Binder mutations against 3-deoxy-manno-octulosonate-8-phosphatase

The target is bacterial 3-deoxy-manno-octulosonate-8-phosphatase.

Target sequence: MIKLIVLDVDGTLTDGKLYVTNLGDEMKAFNVKDGLGITQAISQGKEIAIITGKTSQIVTKRCQELGIKEIHQGIKNKIATLDLILEKYSISYDNVAYMGDDLIDLAVMKKCKLAGAPKDSVEEILNISDFISTKNGGDGAVREFIEYILKKENLWNNVVNHFVPTEQ

Starting binder, the first template: MEVKYLKVSSYKEFVRVIREAIREIGRDVADMEIQLEDEDDDGEEYYVVTLIPKKGEPRIFYITVR

Backbone model:
């Protein structure tokens, strides 16, 4: 049973491109289908955690909008951070699904029950992943991963039924 | 508010210290924030870890990892 879904940001929730200006402003583009997937996973009792190497208020704001409570930025050692999250929730790596796209995620993904990758992940990530999305990072890969998890656990019909109005 | 200042030699030791604190609080940890504040030229990393229990005072750890 997956209890925690861990997501990287750059290259997973985003397309991996850096959008910066001469004045140092940055932009990030998120997919609204990923957003609904995340909120529906939460509604089905899953915890969502973000673990990312970069620090960005854009990410903080997006996570808050989606109801993500576990927001961990500026992280150099993803295993150390995940170990602490697991301790907080009294769960193990057998309860973790992790989607990442690049080498910084490799070691931690190997420890997780379910490793997922966007289509455009580096070869080393694709090779160890249990689930490879048909979508690129930032283009619905996270949504597809979440759908896979919820369908495998027979929870996706609950999500669909929430949006189907009763004609009575 | 409880504040501790620590220097550790590895991420394994970093995890051990914070794991013990989480276990002392038990299942009442409402929020946990892990923030890398700085990294110096020698590669020392300066973390702030905040554990917020549902009841009681926050615990803040200033941890240097070398």
């Amino acid at each position: 049973m997956i209890k925690l879904i861990v997501l990287d940001v750059d290259g997973t929730l985003t397309d991996g491109k850096l959008y910066v200006t001469n004045l140092g402003d940055e932009m990030k583009a998120f997919n609204v289908k990923d957003g609904l997937g995340i909120t529906q996973a939460i509604s089905q009792g899953k915890e969502i955690a973000i673990i990312t190497g970069k620090t960005s208020q854009i990410v903080t704001k997006r996570c808050q909008e989606l109801g993500i409570k576990e927001i961990h930025q500026g992280i150099k050692n993803k295993i150390a951070t995940l170990d602490l999250i697991l301790e907080k929730y009294s769960i193990s790596y057998d309860n973790v699904a992790y989607m990442g796209d690049d080498l910084i995620d490799l070691a931690v993904m190997k420890k997780c029950k379910l490793a997922g990758a966007p289509k455009d992940s580096v070869e080393e990530i694709l090779n160890i992943s249990d689930f490879i999305s048909t979508k690129n990072g930032g283009d619905g890969a996270v949504r597809e991963f979440i759908e896979y998890i919820l369908k495998k656990e027979n929870l996706w019909n609950n999500v669909v039924n929430h949006f189907v109005p009763t004609e009575q | 508010m409880e504040v501790k200042y620590l220097k550790v030699s590895s991420y394994k030791e970093f995890v051990r210290v914070i794991r013990e604190a989480i276990r002392e609080i038990g299942r009442d940890v409402a929020d946990m924030e892990i923030q890398l504040e700085d990294e110096d030229d020698d590669g020392e990393e300066y973390y702030v870890v905040t554990l917020i229990p549902k009841k009681g005072e926050p615990r803040i750890f200033y941890i240097t990892v070398r």

Every structure and every effect on binding here is a computed prediction, not a measurement.

1. Binder E45 rests against target K76. What's the verdict on E45->L? Very favourable: predicted binding improves greatly, and this variant becomes the template. Leucine keeps the contact, and binder Y11 now packs against K76 and hydrogen-bonds to its backbone. A nonpolar side chain probably suits the lysine's hydrocarbon stem.

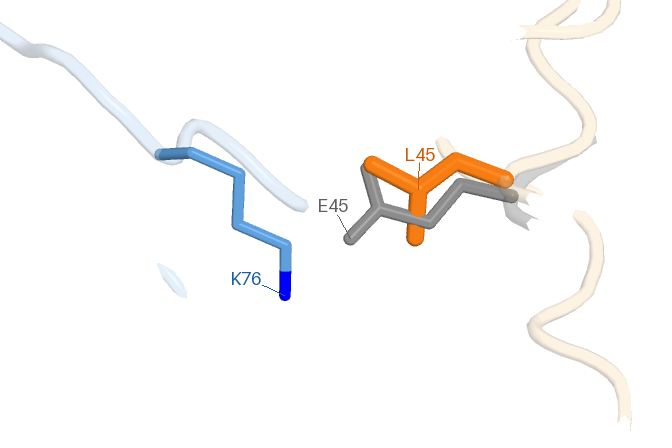
E45->L beside target K76, with the old binder overlaid on the new pose, the old side chain gray, the new orange and the target blue. Throughout, dashed lines are the polar contacts of just the one model drawn; the text goes by what most predictions agree on, which may be fewer bonds.

2. Binder D31 touches target K69 near the like-charged E70, and binder E33 touches target I71. How do D31->M and E33->M affect recognition? Predicted recognition improves, and both mutations join the template. Both methionines lie against I71, and M31 still touches K69. Less charge repulsion or better nonpolar packing could explain the shared gain.

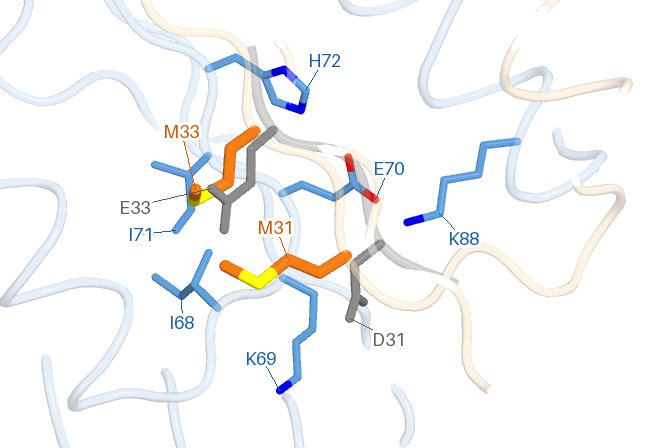
D31->M and E33->M near target K69, E70 and I71.

3. Binder F14, R16, D38 and E44 have no steady target contacts. Do F14->M, R16->E, D38->E and E44->N improve binding? Yes, the prediction is better, and all four enter the template. The new residues make no steady contacts either, so the interface doesn't explain the gain.

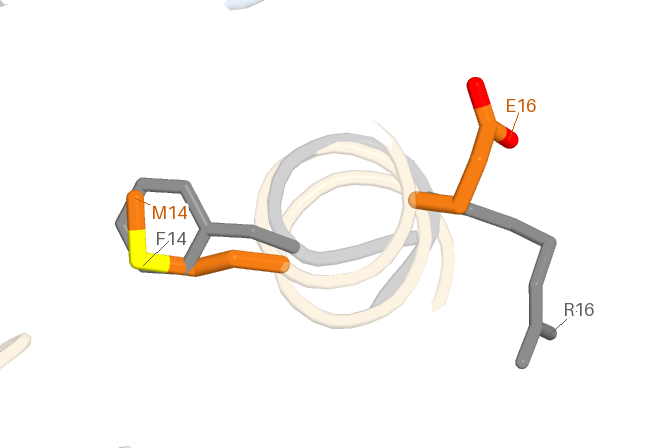
F14->M and R16->E, with no target residue close enough to draw.

4. Binder R19 and R23 form salt bridges with target E87, and R19 also touches L84. Binder L36 contacts target T55, Q73 and G74, while R27 has no steady partner. Do R19->M, R23->W, R27->P and L36->E make the association less stable? Yes, it is predicted to be far less stable. No reliable pose emerges. Losing both salt bridges or charging a packed strand position may be responsible.

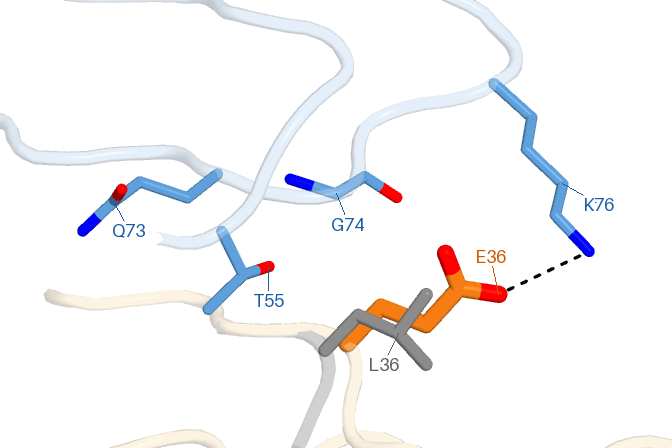
L36->E near target T55, Q73, G74 and K76.

5. Binder M32 and I34 pair through their backbones with the target's K69–Q73 stretch. M32 also packs against target E70, H72, L84 and I85, and I34 against H72 and I75. Binder M33 touches target I71, and K12 makes no steady contact. Suppose someone swaps in K12->S, M32->R, M33->N and I34->T. Is that an upgrade? No, a large predicted downgrade. The binder's placement becomes uncertain, plausibly because three consecutive nonpolar strand residues turn polar.

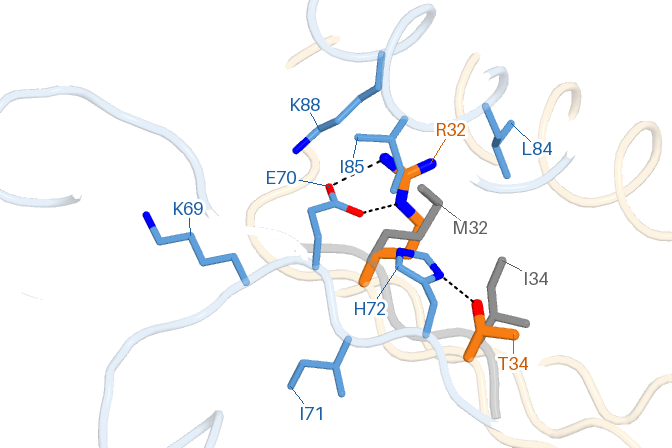
M32->R and I34->T near target I71, H72, L84 and I85.

6. Binder I34 and L36 make backbone hydrogen bonds to target Q73. Binder Q35 hydrogen-bonds to target T60 and Q73, and binder Y47 to the backbone of target G74. Do I34->V, Q35->P, L36->K and Y47->F reduce affinity? Yes, predicted affinity falls sharply. The complex can't be modelled with confidence. Proline tends to distort strands and phenylalanine lacks tyrosine's hydroxyl, but no single cause is isolated.

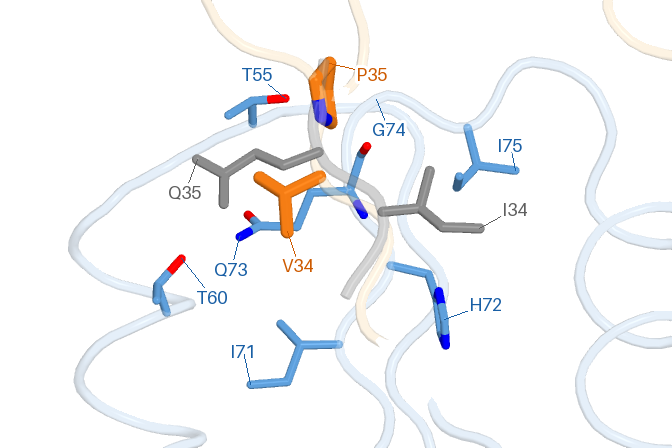
I34->V and Q35->P near target T60, I71 and Q73, with the variant overlaid on the template's pose.

7. Binder M32 packs against target E70, H72, L84 and I85. What's the verdict on M32->Y? Very unfavourable, with much weaker predicted binding. No convincing pose is found. A broad, rigid ring probably doesn't fit where flexible methionine does.

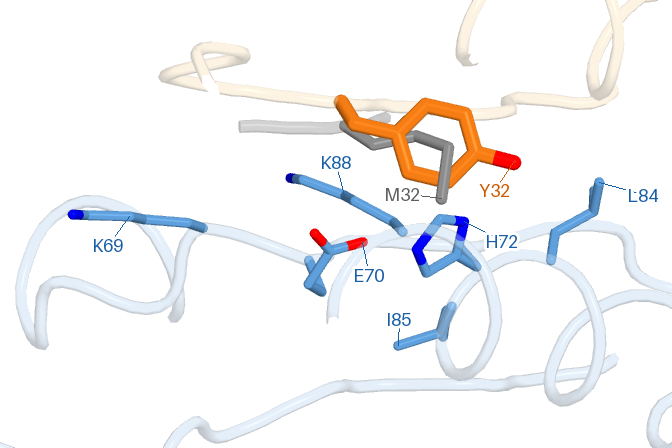
M32->Y near target E70, H72, L84 and I85.

8. Binder M32 reaches from the paired strand to target L84 and I85. What does M32->I do to recognition? Predicted recognition suffers badly. Isoleucine keeps the backbone bonds and touches target E70, H72 and K88, but misses L84 and I85. Being nonpolar seems insufficient here without methionine's length and flexibility.

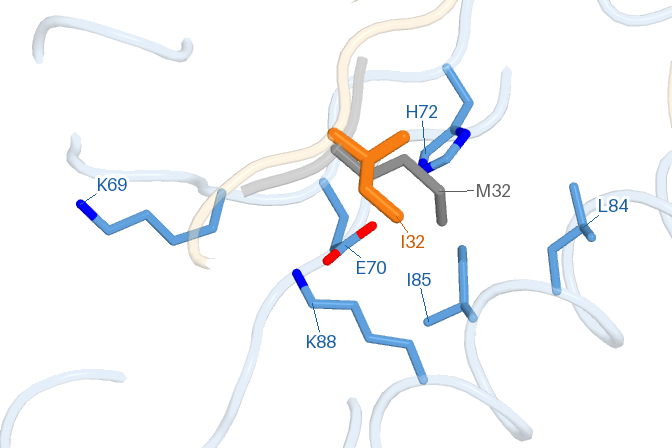
M32->I near target H72, L84, I85 and K88.

9. Binder Y11 and Y47 hydrogen-bond to the target backbone at K76 and G74, respectively. Binder R23 pairs with target E87, and binder L36 lies against G74. Do Y11->F, R23->K, L36->I and Y47->N improve binding? No, predicted binding is much worse. I36 keeps leucine's contacts, but F11 only grazes target N77 and A80, and K23 and N47 have no steady partners. The lost tyrosine hydrogen bonds are plausible causes.

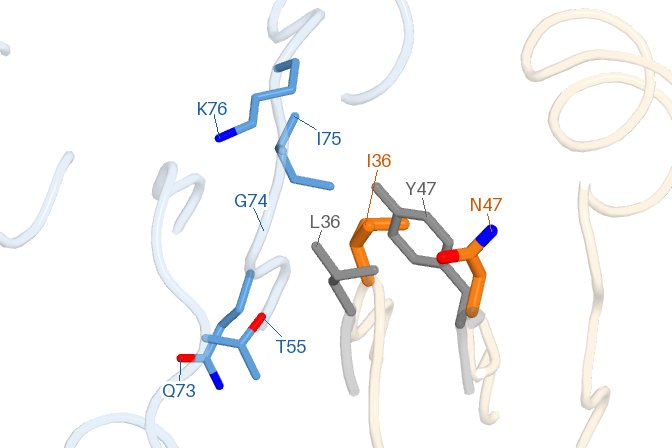
L36->I and Y47->N near target T55, Q73, G74 and K76.

10. Binder I18 sits against target L84. Does I18->E make the association less stable? Yes, predicted stability drops steeply. Glutamate still touches L84, but binder M32 loses its hold on L84 and I85. A charge probably disrupts this hydrophobic cluster.

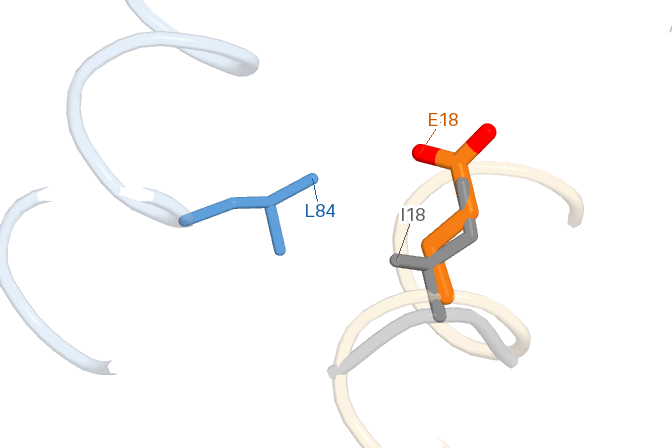
I18->E beside target L84.

11. Binder M31 touches target K69 and I71, while binder K12, E20 and G43 make no steady contacts. Would K12->E, E20->K, M31->D and G43->D be an upgrade? No, a predicted downgrade. D31 touches only K69, and E12 brushes target N77. Restoring a negative charge near target E70 may hurt, though the other mutations could contribute.

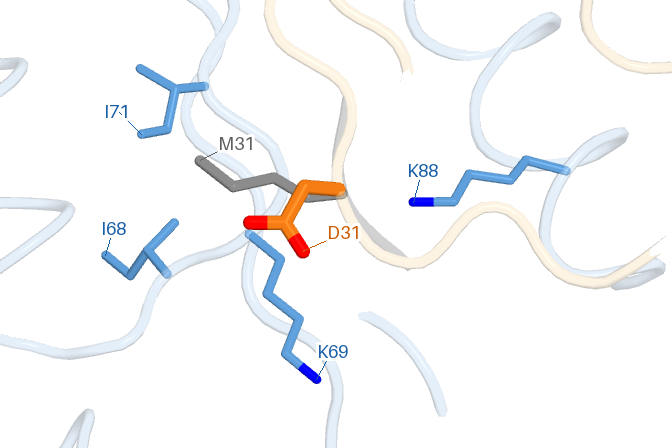
M31->D near target K69 and I71.

12. Binder I18 packs against target L84, and binder L45 against target K76. Do I18->R and L45->A reduce affinity? Yes, expected affinity decreases greatly. The binder has no dependable placement. As with glutamate, a charge at position 18 is a likely problem, and alanine may be too short to cover K76.

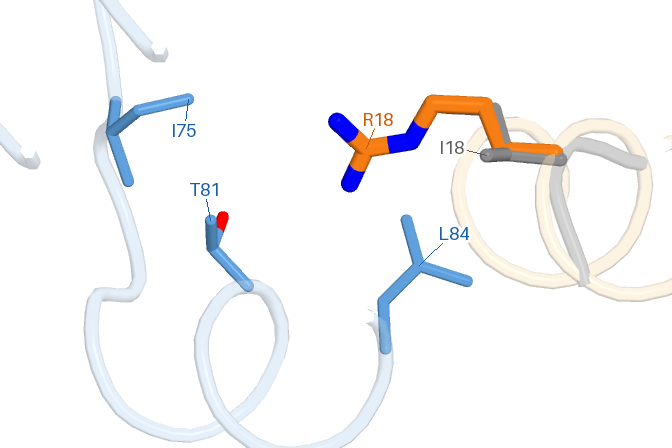
I18->R near target I75, T81 and L84.

13. Binder R23 forms a salt bridge with target E87. What's the verdict on R23->K alone? Neutral: predicted binding is about the same, and the template stays. Lysine makes no steady contact, so this bridge seems dispensable, perhaps because binder R19 also pairs with E87.

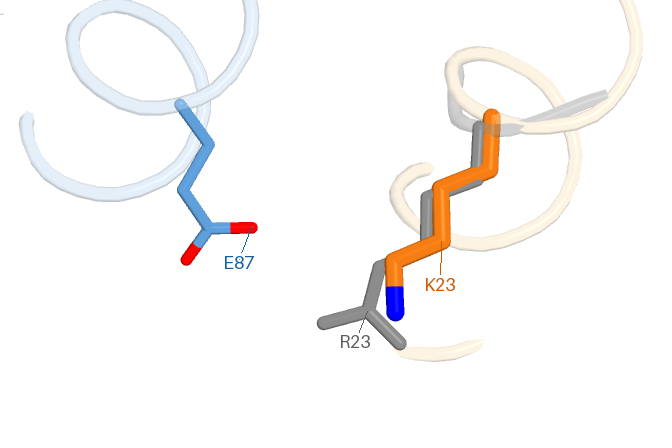
R23->K near target E87.

14. Binder M31 lies against target K69 and I71. How does M31->Q affect recognition? Predicted recognition looks essentially the same, and the template keeps methionine. Glutamine touches only K69, while binder M32 gains a contact with target K88. Since both variants containing D31 alongside a methionine counterpart fare worse, avoiding negative charge may matter more here than touching I71.

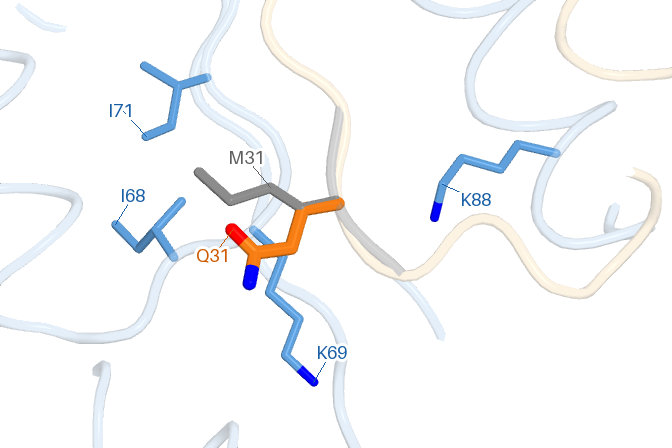
M31->Q near target K69, I71 and K88.

15. Binder I22 packs against target L84 and K88. Binder Q35 touches target T55 and hydrogen-bonds to T60 and Q73. Do I22->T and Q35->N improve binding? No, they make predicted binding worse. T22 keeps only K88, and N35 only the bond to Q73. Both smaller side chains seem to fall short, and either could account for the loss.

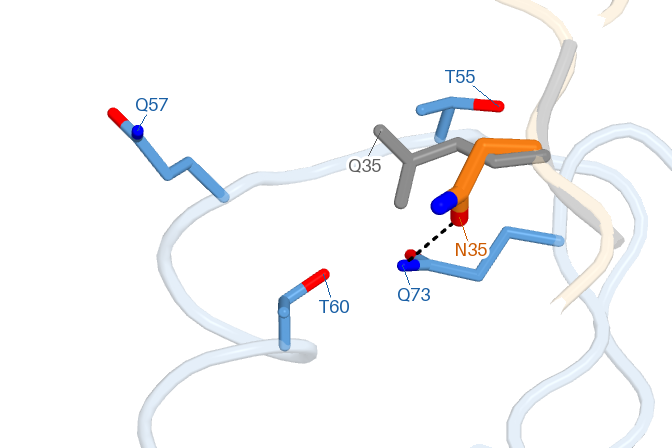
Q35->N near target T55, T60 and Q73.

16. Binder Y47 hydrogen-bonds to the backbone of target G74. Does Y47->N alone make the association less stable? Yes, far less stable in the prediction. No trustworthy pose remains. Asparagine is probably too short to make the bond, and losing the ring may also unsettle the binder. This mutation could by itself explain the loss in variant 9.

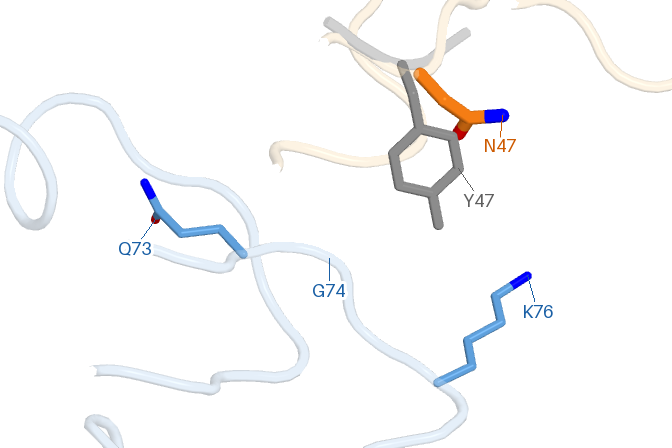
Y47->N near target Q73, G74 and K76.

The best design is variant 3, which carries F14->M, R16->E, D31->M, E33->M, D38->E, E44->N and E45->L. Its interface is modelled with confidence, and its predicted binding is far better than the starting binder's.

Final sequence: MEVKYLKVSSYKEMVEVIREAIREIGRDVAMMMIQLEEEDDDGNLYYVVTLIPKKGEPRIFYITVR

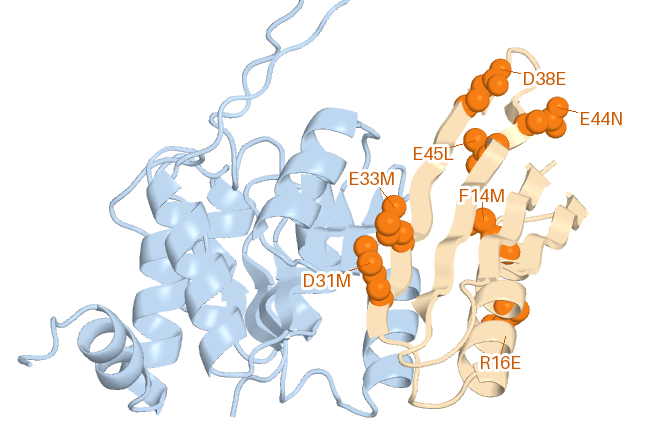
The whole final complex, with the target pale blue, the binder pale orange and side chains that differ from the start as orange spheres.

The predictions favour a binder strand that pairs with the target's K69–Q73 stretch, beside a helix that covers target L84. The clearest preferences on the binder are methionine at 32 to reach L84 and I85, nonpolar isoleucine at 18, leucine at 45 against target K76, and tyrosine at 47 to bond with target G74. Binder Y11, I22, M33, I34, Q35 and L36 also look worth keeping, although they change only alongside other mutations. Position 31 accepts methionine or glutamine, and position 23 arginine or lysine.

The predictions argue against a charge at binder position 18, tyrosine or isoleucine at 32, and asparagine at 47. Less certainly, they disfavour an acid at 31, and proline or added charges in the strand from 32 to 36.